Client: The target is an HPt domain-containing protein: MSDGEAFDLPENASEYVDVETFEQILEMDDGDPEREFSRGLVIGFFEQAESTFDEMDGSIHKKDLAQLSSLGHFLKGSSATLGLFRVRDTCEKIQHLGALKDESGNLDIKEEEALRKITKLLPKMKQDYKAAEDWLKVFFEVEDEENDEPDDPKPLRAEPKAT

The starting nanobody, numbered sequentially like the target, is: EVQLLESGGGEVQPGGSLRLSCAASGFTFSNNQMSWYRQAPGKQREWVSHINSKDITIYAESVKGRFTISRDNAKNTLYLQMSSLRAEDTAVYYCARLRWLPSGFELVWGQGTLVTVKP

Computed backbone of the complex, before any changes:
Amino acid sequence: MSDGEAFDLPENASEYVDVETFEQILEMDDGDPEREFSRGLVIGFFEQAESTFDEMDGSIHKKDLAQLSSLGHFLKGSSATLGLFRVRDTCEKIQHLGALKDESGNLDIKEEEALRKITKLLPKMKQDYKAAEDWLKVFFEVEDEENDEPDDPKPLRAEPKAT
Amino acid sequence: EVQLLESGGGEVQPGGSLRLSCAASGFTFSNNQMSWYRQAPGKQREWVSHINSKDITIYAESVKGRFTISRDNAKNTLYLQMSSLRAEDTAVYYCARLRWLPSGFELVWGQGTLVTVKP
């Protein structure tokens, strides 16, 4: 009973994940109380999701709607498998918009409108993702990056040139 | 075809060190996230360490401060430097590539290399 009964998810879990779906991931641990296997899967998801967001940003800059549709498709499926329902739902909208359909996939729209809508959706999706990621990190007891580099962030702010 | 071949396992005394290697082929190594897992006799396979495509590393609590994951993209090789080894580190160690896909995820494993820490 310890493994099956030990899916004592925090009471706020349904705010961040589809509980039934997420428990299917936890079942892959086969009763391991440390959840090492599922933790490894989720850590891998974090890097791939961040890479996908970076590619979406680049595709918006290039106005590459076909790539945006493809990226939406990839992240939709993986988000659905992990139970990230808000990210999944936005990815579906992006998939449709990148295919020059409205968000529901029913009506045709023009390229400029599709790009404008995707540009508005991406920051909202990143916010929803960050909330779910933070919850997952607490649940799995995952610390942030660990390496030998100093704790200086990579500069997003360029320093003025010095001569 | 994706292939992962671990090596460097062996017998060591407690407190000793070993360096594991994983030779990778069949994919663009530098663009991929990689992990080490281990499986002790009679136990489930467990995650040990992870390195992403930007060389950011994460470790299981049981190995923090003792193990270091790294990679050499020129040699398509993943490494696990193990130090301060303990009897509970005895296991078959596996190199793995994880990809999330639209329909789920894919894990590809090597055959493993045995590490034995003798009391």

Consultant: Every structure and binding effect here is a computed prediction, not a measurement.

Client: The first variant is T57I/L101R/P102M. In the binder's CDR2, T57 grazes target E146 and N147. In CDR3, L101 grazes target F74, G77 and S78, while P102 rests on target H73 and F74. With only these differences, would binding stay the same?

Consultant: No, it is predicted to fall sharply. No reliable pose emerges, so the contacts cannot say which mutation is responsible.

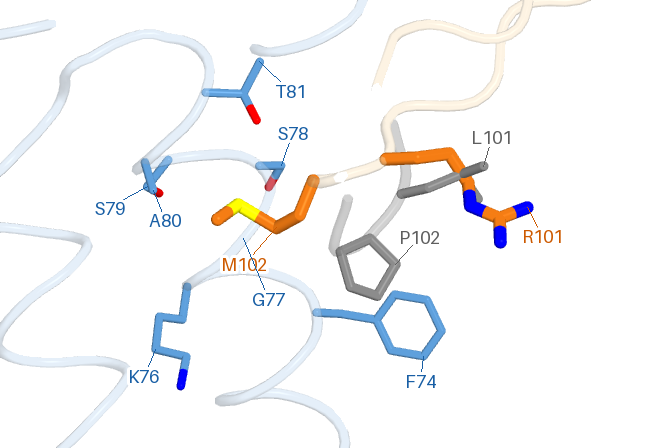
P102M and L101R overlaid on the parent's pose near target F74, G77 and S78, with old side chains gray, new ones orange and target residues blue. Throughout, dashed lines are the polar contacts of just the one model drawn; some don't hold up in repeat predictions, and the text doesn't count them.

Client: F105, in CDR3, lies against target M28 and L41. How would you describe the impact of F105Y?

Consultant: Negligible, most likely, so the starting design remains the parent. The binder docks differently, with Y105 against target G40 and I43. Perhaps the added hydroxyl suits the original greasy patch poorly.

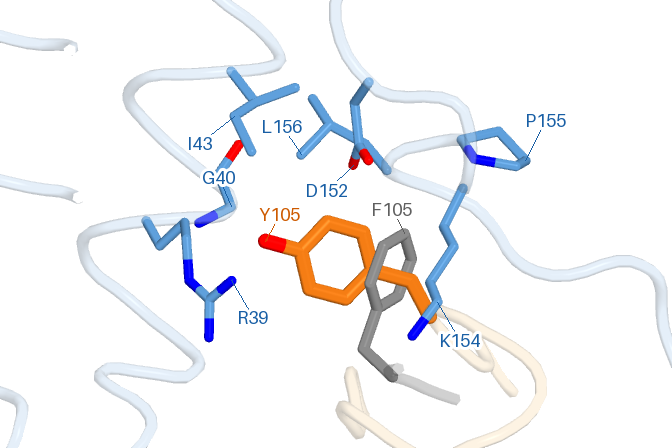
F105Y near target R39, G40 and I43, with the parent overlaid on the new pose.

Client: Binder K54 brushes target D54, and Y59 has no lasting contact. W100 nestles against target L41, F45, S78, T81 and L82, with hydrogen bonds to Q48 and the L41 backbone. Is binding better after K54R/Y59D/W100L?

Consultant: No, it is predicted to be worse, with no dependable pose. Leucine lacks tryptophan's broad ring and its NH donor, a plausible cause, though the other mutations may contribute.

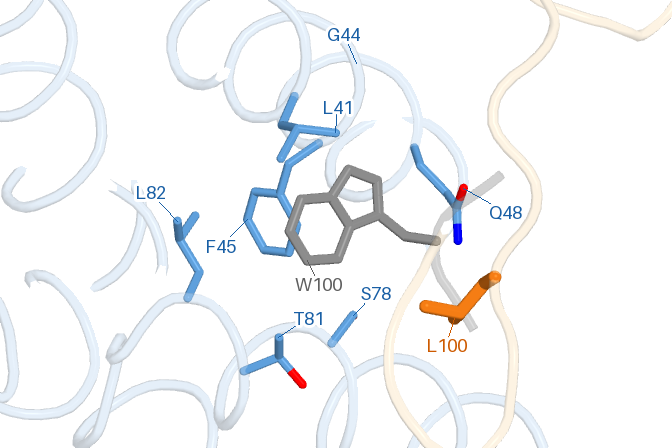
W100L overlaid on the parent's pose among target L41, F45, S78, T81 and L82.

Client: Q33, in CDR1, hydrogen-bonds to target E47 and the G44 backbone, and binder N52 leans on that same glutamate. Would Q33I/N52Q hurt the binder's grip?

Consultant: Yes, modelled binding weakens greatly, and the placement becomes uncertain. Isoleucine cannot make those hydrogen bonds, but its effect is inseparable from lengthening residue 52.

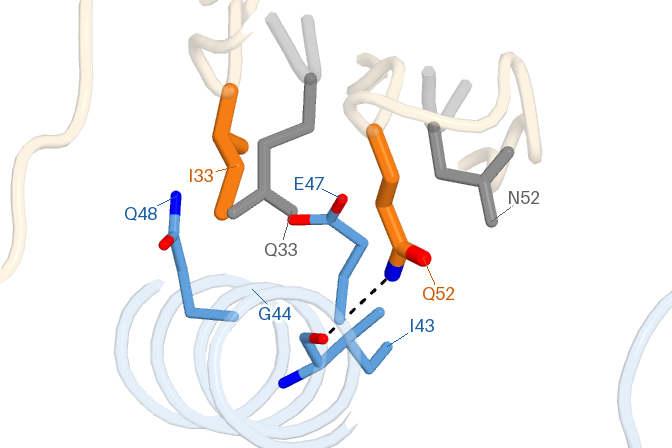
Q33I and N52Q beside target I43, G44, E47 and Q48.

Client: Binder I58 sits against target I43, while T57 and L101 make only their glancing contacts. Is T57S/I58D/L101V stronger or weaker than the parent?

Consultant: Much weaker, by prediction, and without a trustworthy pose. A charged aspartate beside hydrophobic target I43 could be costly, although it is not tested alone.

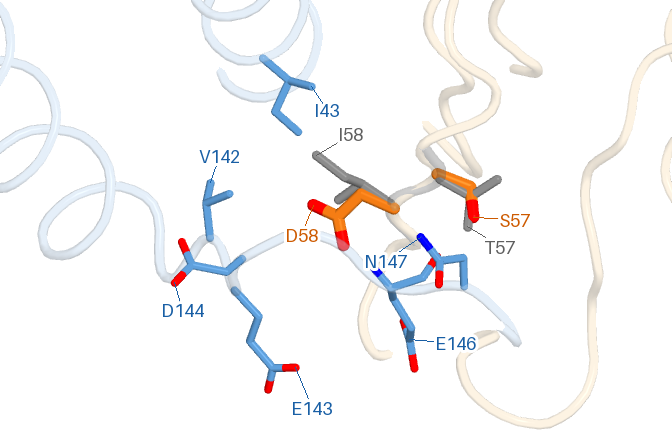
I58D and T57S overlaid on the parent's pose near target I43, E146 and N147.

Client: Binder S53 hydrogen-bonds to target E47 through both side chain and backbone, and P102 touches target H73 and F74. What is the expected outcome of S53T/P102T?

Consultant: Probably improved binding, and this becomes the parent. T53 keeps the side-chain bond, and T102 stays against target F74. Binder N52 gains a hydrogen bond to target E47, and the binder's G104 backbone gains one to target T81. Replacing rigid proline may let CDR3 settle better, but either mutation could be responsible.

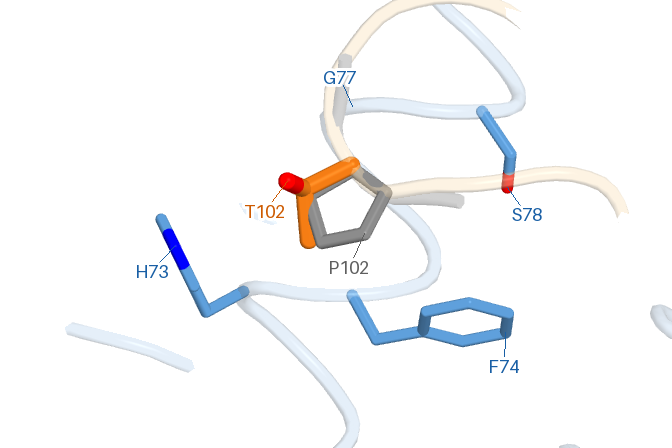
P102T beside target H73, F74, G77 and S78.

Client: F105 still lies against target M28 and L41. If F105Y were the only difference from this parent, would binding hold steady?

Consultant: No, it is predicted to drop steeply, leaving no convincing pose. A mutation tolerated in one background can fail in another, perhaps here because the alternative docking is no longer favorable.

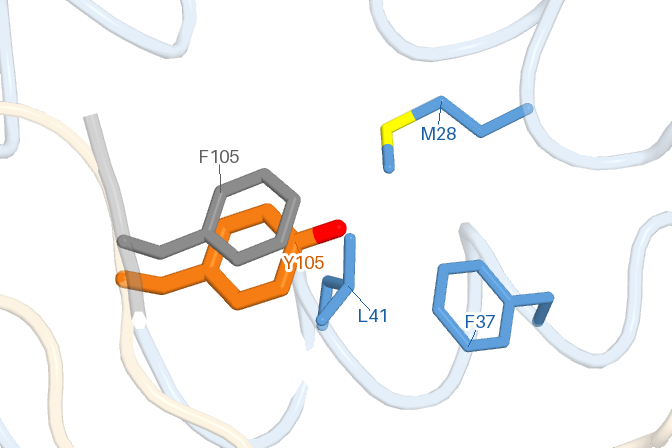
F105Y beside target M28, F37 and L41.

Client: Binder N52 and G104 hydrogen-bond to target E47 and T81 respectively, and CDR3's L98 contacts target L41 and G44. What impact would N52G/L98Y/G104S have?

Consultant: Strongly negative, most likely. Without a settled pose, the reasons are guesses: glycine removes a bonding side chain, tyrosine may crowd the target helix, and serine may restrict the loop.

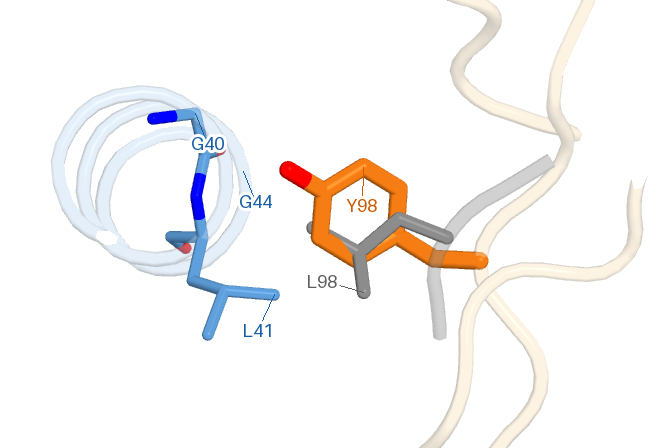
L98Y overlaid on the parent's pose near target G40, L41 and G44.

Client: Q33 touches target G44 and E47, bonding to the former's backbone. I58 meets target I43, and L101 skims target F74, G77 and S78. Is binding better after Q33E/I58F/L101T, or not?

Consultant: Far better in the prediction, and all three carry forward. The pose shifts, and F58 spreads across target E36, G40 and I43. Framework W47 gains target F37, and the binder's Y59 backbone bonds to target E36. T101 remains peripheral. The broader aromatic contact may outweigh two like-charge pairings, E33 near target E47 and E61 near target D32, but no mutation can be credited alone.

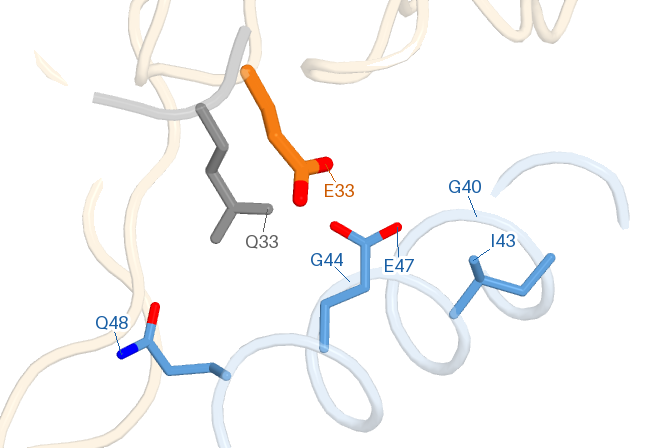
Q33E beside target G44, E47 and Q48.

Client: T101 skims that same patch, T102 touches target H73 and F74, and F105 contacts target M28, L41 and T81. Would T101L/T102P/F105Y loosen the grip?

Consultant: Yes, predicted binding weakens greatly. The pose shifts and Y105 lacks the contact with target T81, while L101 and P102 keep their predecessors' partners. These small contact changes hardly explain so large a loss.

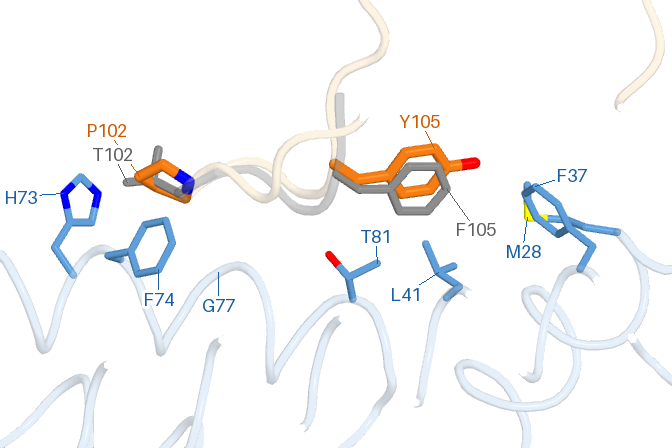
F105Y and T102P near target M28, L41, H73, F74 and T81.

Client: Binder D55 has no stable partner, Y59 bonds through its backbone to target E36, and F105 occupies its hydrophobic patch. Is D55E/Y59F/F105H stronger or weaker than the parent?

Consultant: Much weaker, as modelled. The binder docks differently, with H105 hydrogen-bonding to target E27 and neither E55 nor F59 making steady contact. The more polar histidine may be a poor match for target M28 and L41, though it is not isolated here.

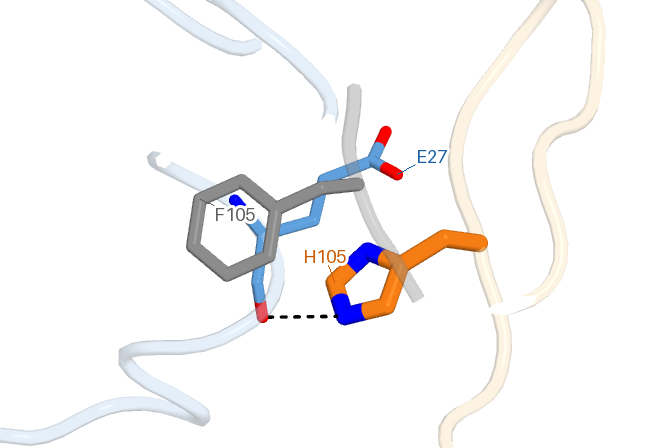
F105H beside target E27, with the parent overlaid on the new pose.

Client: T102 rests against target H73 and F74. What outcome is expected from T102L?

Consultant: Probably diminished binding. L102 retains only target H73. Binder W100 also loses target F74, and K64 stops pressing against target E36. A bulkier side chain without a hydroxyl may disturb how the loop sits.

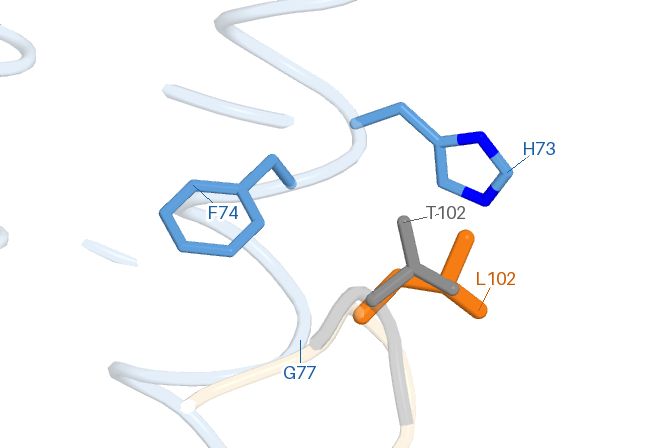
T102L beside target H73, F74 and G77.

Client: Binder K54 now forms a salt bridge with target E47, T57 brushes target E36, and F58 covers target E36, G40 and I43. Would binding stay the same with K54Y/T57I/F58Y?

Consultant: No, a large decrease is predicted. In a different pose, Y54 meets target H73 and G77, Y58 meets target L41, and I57 has no lasting partner. Removing the salt bridge while adding a hydroxyl at 58 may unseat CDR2.

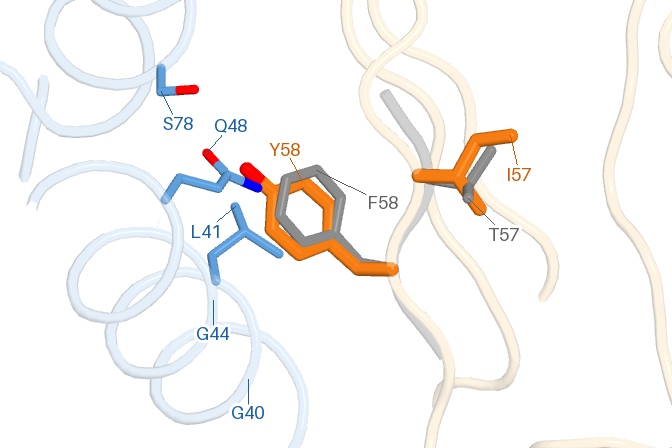
F58Y and T57I with target G40, L41 and G44, the parent overlaid on the new pose.

Client: E33 sits near the like-charged target E47, I56 has no steady contact, and F58 covers the same helical patch. How would you describe the impact of E33Y/I56L/F58R?

Consultant: Very negative, most likely. The pose shifts, Y33 touches target G40, and L56 stays free. R58 forms a salt bridge with target E36 but approaches positive R39. W100 regains a bond to the target's L41 backbone, yet W47 loses target F37 and Y59 its bond to target E36. An ion pair may be a poor substitute for aromatic packing here.

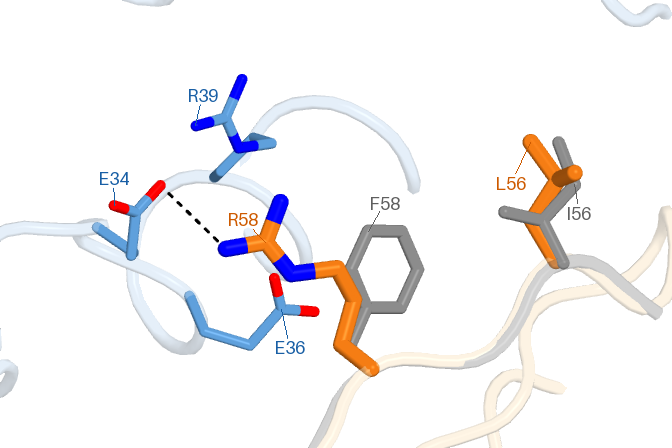
F58R and I56L with target E34, E36 and R39, the parent overlaid on the new pose.

Client: T102 still touches target H73 and F74. Is binding better after T102S?

Consultant: Better, yes, by prediction, making this the parent. S102 touches only target H73, and W100 recovers its hydrogen bond to the target's L41 backbone, although K64 loses its packing against target E36. Dropping a methyl while keeping the hydroxyl may help the loop seat W100.

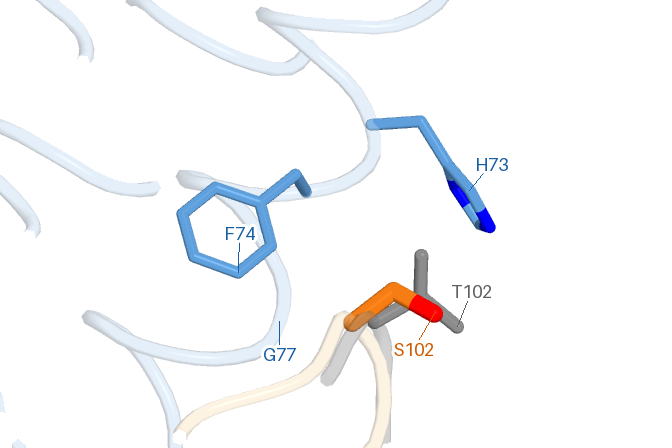
T102S beside target H73, F74 and G77.

Client: T101 grazes target F74, G77 and S78, and S102 contacts target H73. Would T101S/S102P hurt the grip?

Consultant: Yes, it is expected to weaken. S101 stays peripheral and P102 adds target F74, but W100 loses the recovered hydrogen bond. Proline's rigidity may cost more than its extra contact provides.

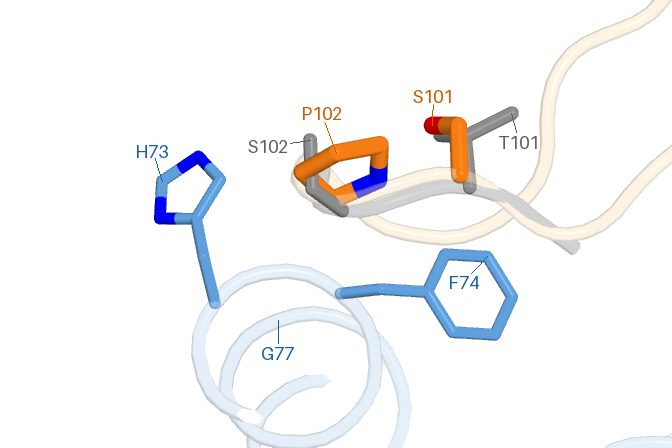
S102P and T101S near target H73, F74 and G77.

Client: With F58 against target E36, G40 and I43, and S102 against target H73, is F58M/S102G stronger or weaker than the parent?

Consultant: Far weaker in the prediction, with no credible pose. Losing the flat ring, loosening the loop with glycine, or both could account for it.

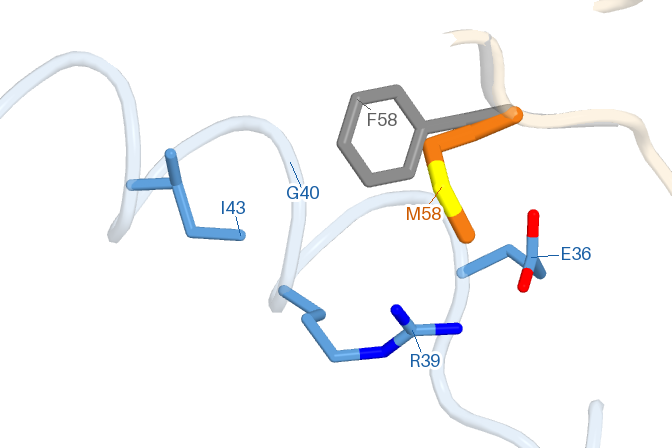
F58M overlaid on the parent's pose near target E36, R39, G40 and I43.

Client: Which design comes out best overall?

Consultant: The one carrying Q33E/S53T/I58F/L101T/P102S, with a confidently modelled interface and far better predicted binding than the start: EVQLLESGGGEVQPGGSLRLSCAASGFTFSNNEMSWYRQAPGKQREWVSHINTKDITFYAESVKGRFTISRDNAKNTLYLQMSSLRAEDTAVYYCARLRWTSSGFELVWGQGTLVTVKP

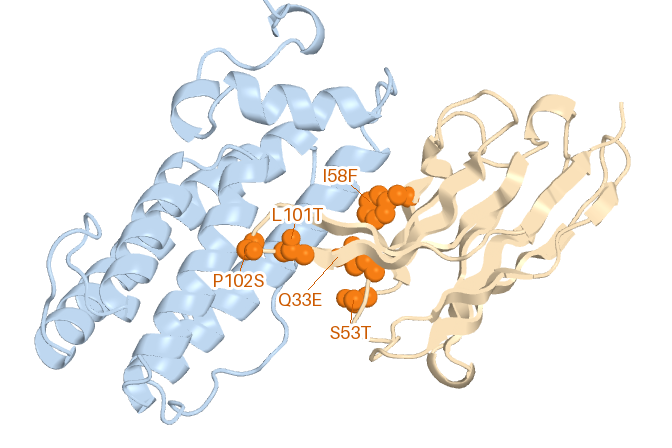
The final complex, with the target pale blue, the binder pale orange and side chains that differ from the start as orange spheres.

Client: What does this target want from a binder?

Consultant: The predictions favor hydrophobic side chains against its helices. In CDR3, W100 spans target L41, F45, Q48, F74, S78, T81 and L82, supported by L98 on target L41 and F105 on target M28 and L41. In CDR2, F58 covers target E36, G40 and I43, while framework W47 meets target E36 and F37.

Polar contacts complete the interface: T53 bonds to target E47, while K64 and the Y59 backbone engage target E36. Binder position 102 favors a small hydroxyl-bearing residue, with single mutations placing serine above threonine and leucine below it. E33 and T101 arrive together with F58, so their own value is unknown.

The predictions argue against bulk at 102 and a more polar ring at 105. Less certainly, since these come in combinations, they disfavor shrinking W100, enlarging L98, proline or glycine at 102, and replacing phenylalanine at 58.